# Substitutions in a nanobody modelled against FliS

The starting design is a 123-residue nanobody aimed at FliS, a flagellar export chaperone from Rickettsiales. All structures and binding outcomes here are computed, not measured.

Target: MNPLEKYKSTTAYTSSTQNQLIFIFDEILKLLYSAKKAMNEKNQESKFRILSRIIEVLYTLKMGVNQDFNQSSNQTIDIFYGATIYKLENINIKGEDPEELKPIIDAISEIRQALIKEVA

Starting nanobody: QVQLVESGGGLAKPGGSLRLSCVATGTLFFLATAGWYRQAPGKDRELVAEIKDDGSTKYADSVKGRFTISRDDAKNAVYLQMSDLKSEDTAVYYCNINPLVLRGSYLEAGDYWGQGTRVTVSS

Predicted starting complex, target first:
């Protein structure tokens, strides 16, 4: 079972779930930097392919969020995934400035680092 | 540690222009609804303009066509361009931002206000 499938099957953050999320966020970051490079080179085909893949991964993570919103952390991470997907869709359609990816890169990197610290 | 730094207020003549800026650090600003509110002496604080994370905007009727709200998510900033200023625009202007903030490994919703910047429109 790949990390994304394992993440969907869990109902709470555990060290195993957090390690899977760390791995997935690392892959998203690699793709974001590749998309930034594609945008710098004005390679629209690569930009579209890469951003679409990131959006697919984020959507899968969003579908795996526990819908018990009595725990506010489930609600806020769901909002994060949805808003990030929306921003990436807009960049994919009409984004020309690679710096539009910066807020998303920063957010994913900060969350990944926080998960690493909690697992350690 | 969320910080909002407002700037751009001051004295203007009727028909003049000012540009307000609000820079937010320590937040996931690109997800936020951001806005400008104002409070004139003896009056309640009122919404002036609001911009959502999707770029959609909302304006008070009294400022439509004269004020423009905008955002720059790479700079964590929201702006209010005020044109054709009138004496009734005299107020303290407050930046309001409703972001997500990272606490430990999880995200919290927040509601933050600037300290206010005075705008005075007089001849």

Numbering runs sequentially along each chain, not by an antibody scheme.

The nanobody lies across a helical face of FliS. From CDR1, L28 and L31 meet the target's F80, while F30 rests against its K87, P103, I104 and A107. From CDR3, L100 and L107 also reach F80, L102 lies against the target's E110 and I111, and S105 hydrogen-bonds to its E118. The binder's D53 and D73 make polar contacts with target K87, which also has the like-charged framework R71 nearby.

Each candidate carries substitutions made on the template, the best design so far, and is compared with it.

## 1. D53P/L107E

D53P/L107E is expected to be a much weaker binder, and has no reliable pose. In the template, the binder's D53 makes a backbone hydrogen bond to target K87, and its L107 sits among the target's I77, F80 and I111. Proline constrains the backbone and glutamate brings charge to a greasy patch, so either could be responsible.

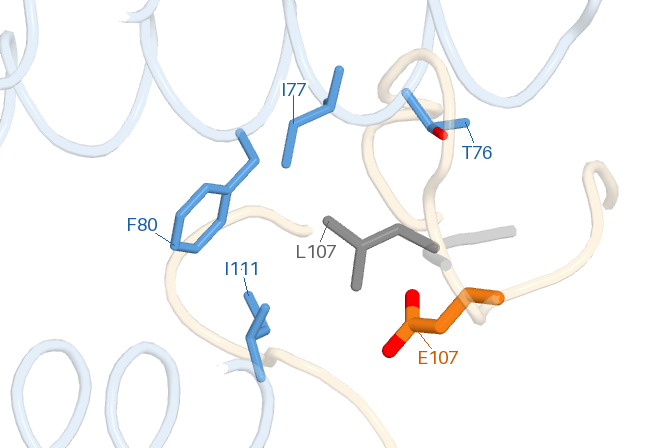
L107E laid onto the template's pose near T76, I77, F80 and I111, with the old side chain gray, the new one orange and target residues blue. Here and below, any dashes link polar atoms that lie close in one sampled model; only those that persist from model to model count as bonds in the text.

## 2. L31R/L102V

With L31R/L102V, predicted binding is far weaker and the placement uncertain. The binder's L31 covers target F80 and A83, a nonpolar surface that probably suits arginine poorly. Valine shortens the side chain facing target E110 and I111, but the two effects cannot be separated here.

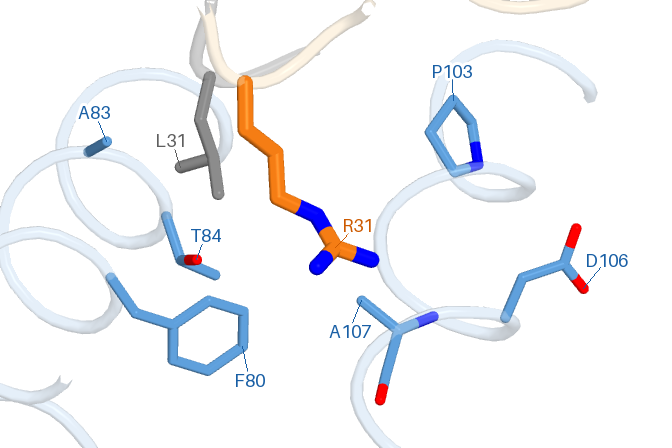
L31R laid onto the template's pose, near target F80, A83, T84 and A107.

## 3. S105Y/A109I

S105Y/A109I is also expected to be a much weaker binder, with no dependable model of the complex. The binder's S105 fits against target A114 and L115 while bonding to E118, and its A109 only grazes target T76. Both replacements add bulk, which may crowd CDR3.

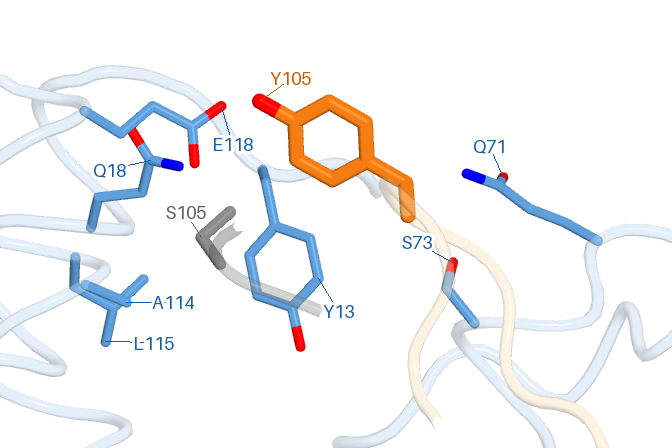
S105Y laid onto the template's pose, near target A114, L115 and E118.

## 4. L100V/S105M

Predicted binding drops sharply for L100V/S105M, which cannot be placed with confidence. Valine may fall short of target T76 and F80, both reached by the binder's L100. Methionine lacks the hydroxyl that serine can offer target E118. Either loss could matter.

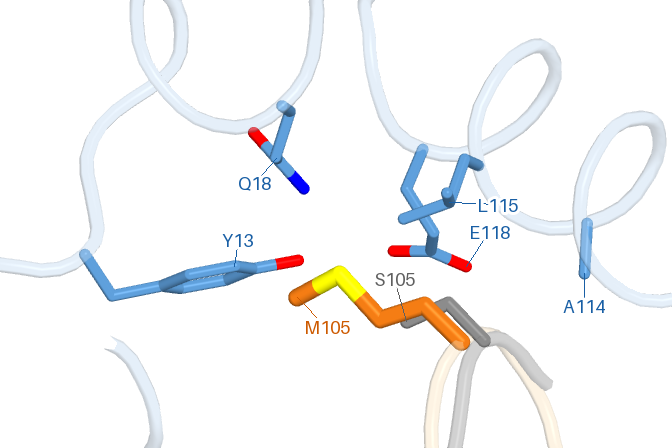
S105M with target Q18, A114, L115 and E118.

## 5. F30M

F30M alone is expected to make a much weaker binder, and leaves the pose unresolved. The binder's phenylalanine spans target K87, P103, I104 and A107. Methionine is also hydrophobic, so the broad, rigid shape of the ring seems to count.

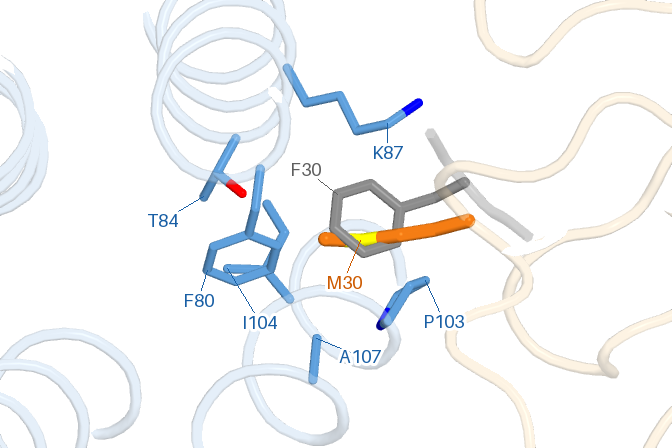
F30M with target K87, P103, I104 and A107.

## 6. L102V/L107M

For L102V/L107M, the prediction is far weaker binding and no trustworthy pose. Both CDR3 leucines touch target I111, and L107 also meets I77 and F80. The replacements stay nonpolar, which points to shape, though not to which position.

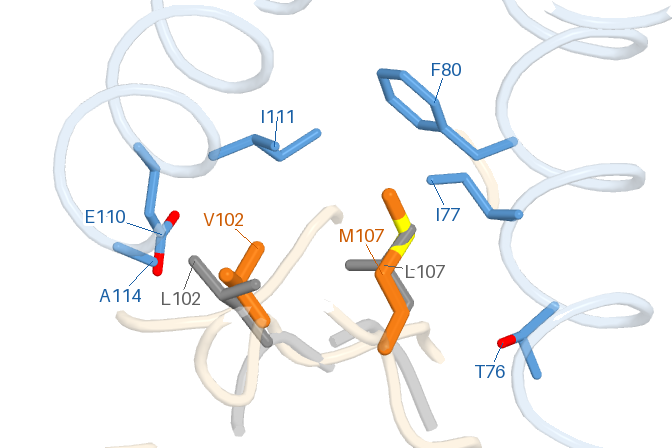
L107M and L102V with target I77, F80, E110 and I111.

## 7. E108D

E108D is expected to be a much weaker binder, without a credible placement. The binder's E108 merely brushes target T76, and aspartate keeps its charge. The contacts do not explain so large an effect.

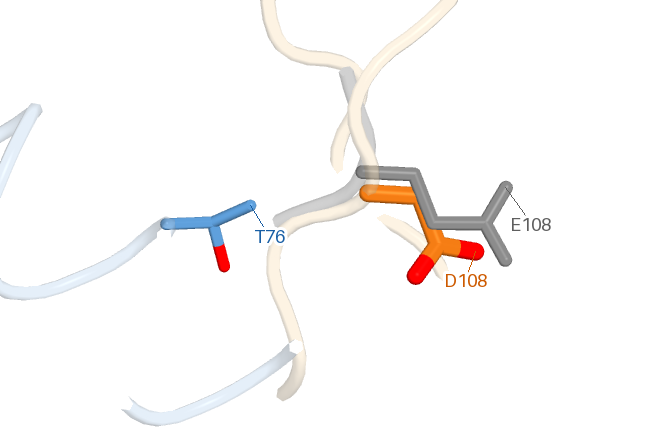
E108D beside target T76.

## 8. G104F

G104F lowers predicted binding steeply and leaves the pose in doubt. The binder's G104 has only marginal contact with target A114. Glycine allows backbone angles that other residues resist, so the cost may lie in the shape of CDR3.

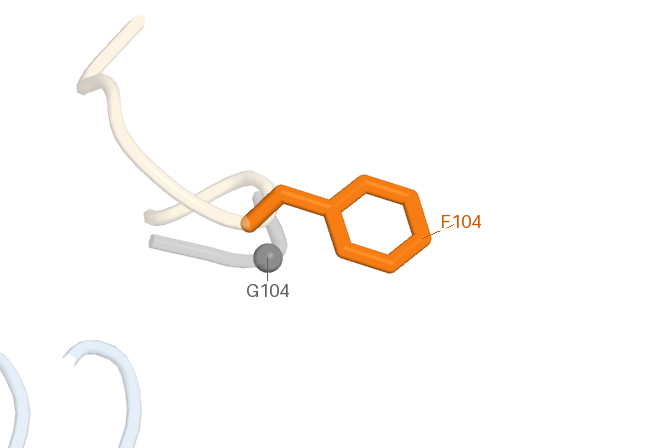
G104F, with no target residue close enough to be drawn.

## 9. L107I

L107I yields what is expected to be a much weaker binder, again with no settled pose. The binder's L107 hydrogen-bonds through its backbone to target T76 and nestles against I77, F80 and I111. Isoleucine is the same size but branches nearer the backbone, suggesting that this site demands a particular shape.

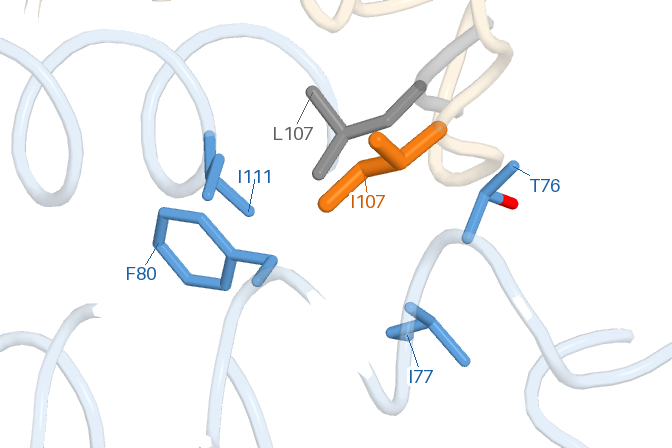
L107I with target T76, I77, F80 and I111.

## 10. D53H/L107F

D53H/L107F is predicted to bind far more weakly and finds no convincing position. Histidine removes the binder's negative charge near target K87, while phenylalanine puts a ring where leucine meets target I77, F80 and I111. This pair cannot apportion the loss.

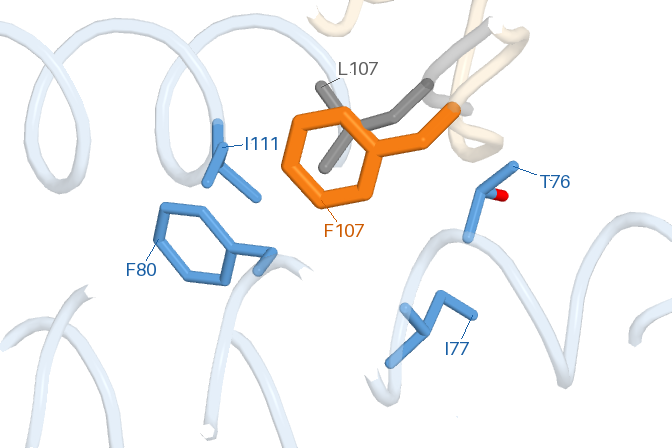
L107F with target T76, I77, F80 and I111.

## 11. D54Q/L102V

D54Q/L102V is expected to be a stronger binder and becomes the template. Like their predecessors, the binder's Q54 lies against target Y86 and its V102 against target E110 and I111. Elsewhere, the binder's F30 gains target F80 but loses I104 and A107, and its S105 loses target A114.

Removing a charge beside an aromatic ring could help, as could a more compact residue in CDR3, but neither is tested alone. Valine is evidently tolerated here, which casts suspicion on L31R and L107M in candidates 2 and 6.

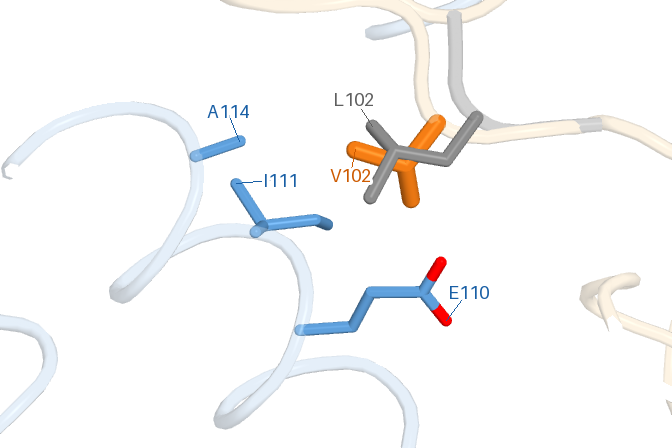
L102V with target E110, I111 and A114.

## 12. L28I

Adding L28I gives a design expected to be a much stronger binder, and it takes over as the template. The binder's I28 touches target F80 and A107, just as leucine does. What changes is its neighbour F30, which gains target T84 and recovers I104. Isoleucine's branching may settle CDR1 so that the ring seats more fully.

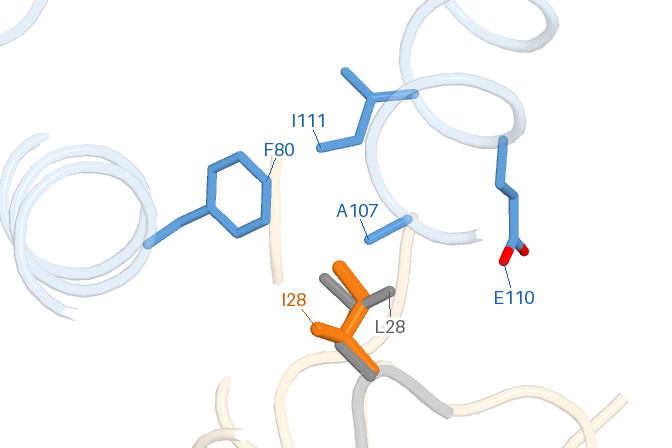
L28I with target F80, A107, E110 and I111.

## 13. L100Q/G104I

L100Q/G104I is expected to be a much weaker binder than this new template, and its placement is unreliable. Glutamine puts a polar amide where the binder's L100 meets target T76 and F80. Isoleucine may strain the loop at G104, which only skims target A114, L115 and E118. Both are plausible causes.

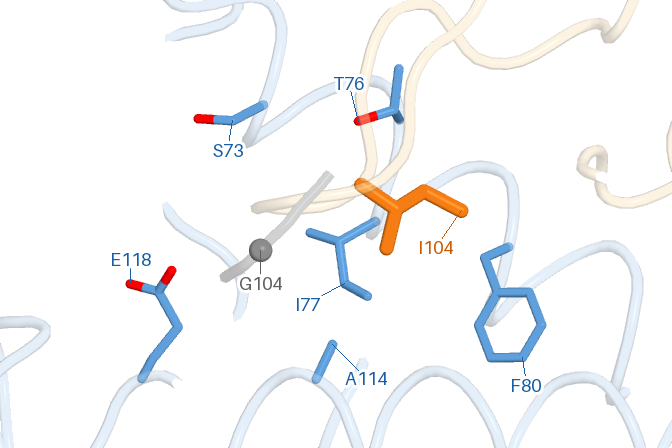
G104I laid onto the template's pose, with target T76, F80, A114 and E118.

## 14. F30I/G104Y

A large fall in predicted binding follows F30I/G104Y, along with an uncertain pose. The binder's F30 now spans target F80, A83, T84, K87, P103 and I104, a surface isoleucine is unlikely to cover. Tyrosine again displaces the CDR3 glycine. Each position has already suffered from a lone substitution, so both may contribute.

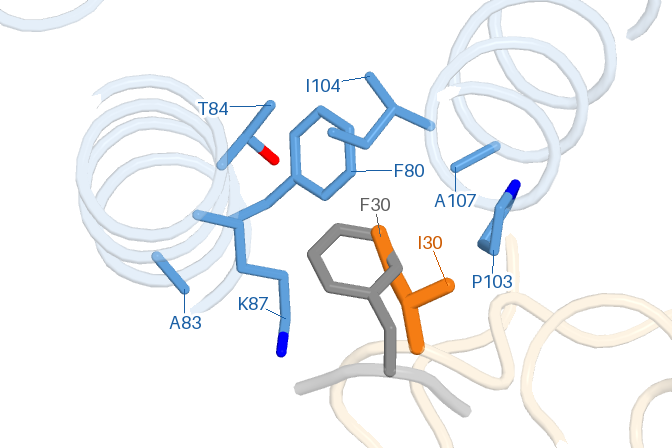
F30I with target F80, A83, T84, K87, P103 and I104.

## 15. L107F

On its own, L107F is expected to make a much weaker binder. The binder's F107 retains the backbone hydrogen bond to target T76 and the contacts with T76, I77, F80 and I111, while the adjacent Y106 loses target S73. The larger ring may nudge the loop, but the contacts explain little of the drop.

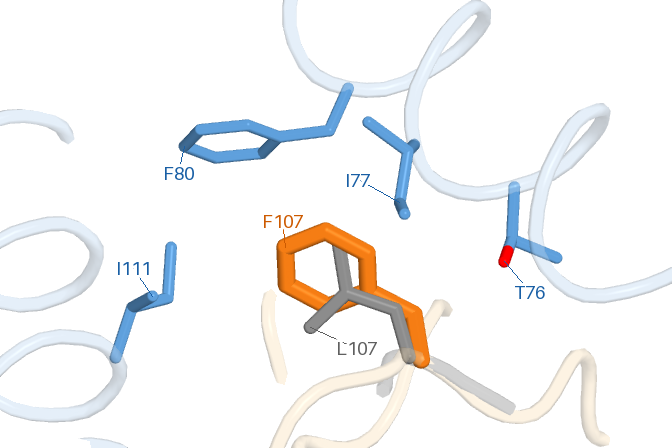
L107F with target T76, I77, F80 and I111.

## 16. L31Y/Y106N

L31Y/Y106N comes out far weaker in predicted binding. The binder's Y31 keeps target F80 and A83, adds T84, K87 and A107, and hydrogen-bonds to T84. Its N106 still touches target S73, its D53 gains a salt bridge to target K87, and its I28 reaches target E110.

However, I28 and F30 both lose target F80, and F30 also loses A83. The tyrosine seems to win contacts by displacing its neighbours, though Y106N may share the cost.

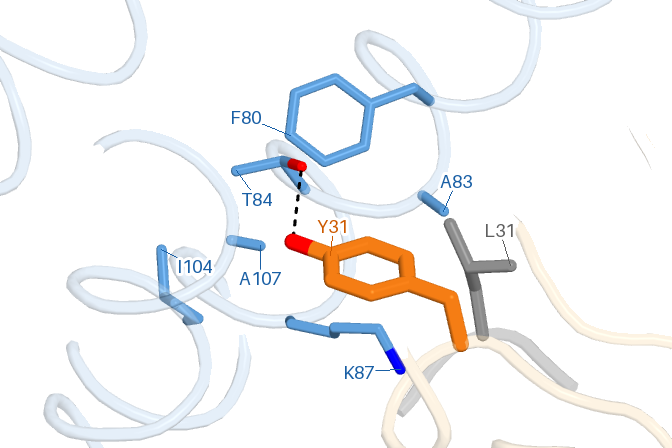
L31Y with target F80, A83, T84, K87 and A107.

## 17. V102K

V102K is expected to be a much weaker binder. The binder's lysine forms a salt bridge with target E110 and reaches A114, but gives up valine's contact with I111, and F30 loses target T84. A probably exposed ion pair appears to be poor compensation for hydrophobic contact.

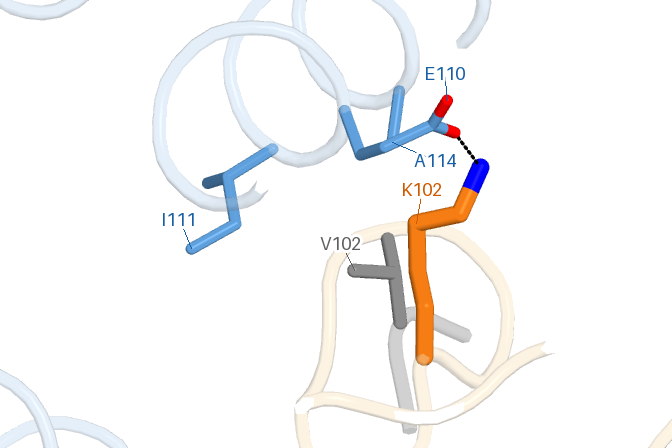
V102K with target E110, I111 and A114.

## The final design

The best design is candidate 12, carrying L28I/D54Q/L102V. It is expected to be a much stronger binder than the start, and its interface is modelled with confidence.

Final nanobody: QVQLVESGGGLAKPGGSLRLSCVATGTIFFLATAGWYRQAPGKDRELVAEIKDQGSTKYADSVKGRFTISRDDAKNAVYLQMSDLKSEDTAVYYCNINPLVVRGSYLEAGDYWGQGTRVTVSS

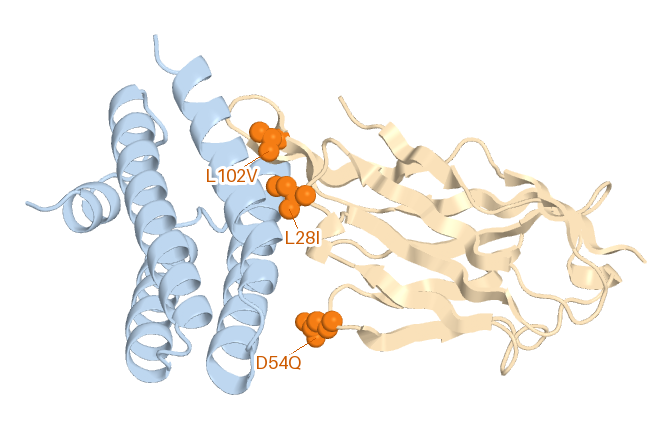
The whole final complex, with the target pale blue, the binder pale orange and the side chains that differ from the start as orange spheres.

## What FliS wants from a binder

The predictions favor closely fitted nonpolar side chains around the target's F80. In the binder's CDR1, that means isoleucine at 28, phenylalanine at 30 and leucine at 31. In CDR3, they favor leucine at 107, where even isoleucine and phenylalanine fare badly, and an aliphatic residue at 102 against target I111. Leucine at 100 is worth keeping, though it is only ever changed in pairs.

Around that core, the favored binder retains G104, E108 and a small S105 near target E118. Its Q54 meets target Y86, with a predicted benefit known only in combination with V102, and its untested D73 pairs with target K87.

The predictions disfavor charge on the hydrophobic patch, bulk at binder positions 104 and 105, and new hydrogen bonds or salt bridges that come at the expense of contact with the target's F80 or I111.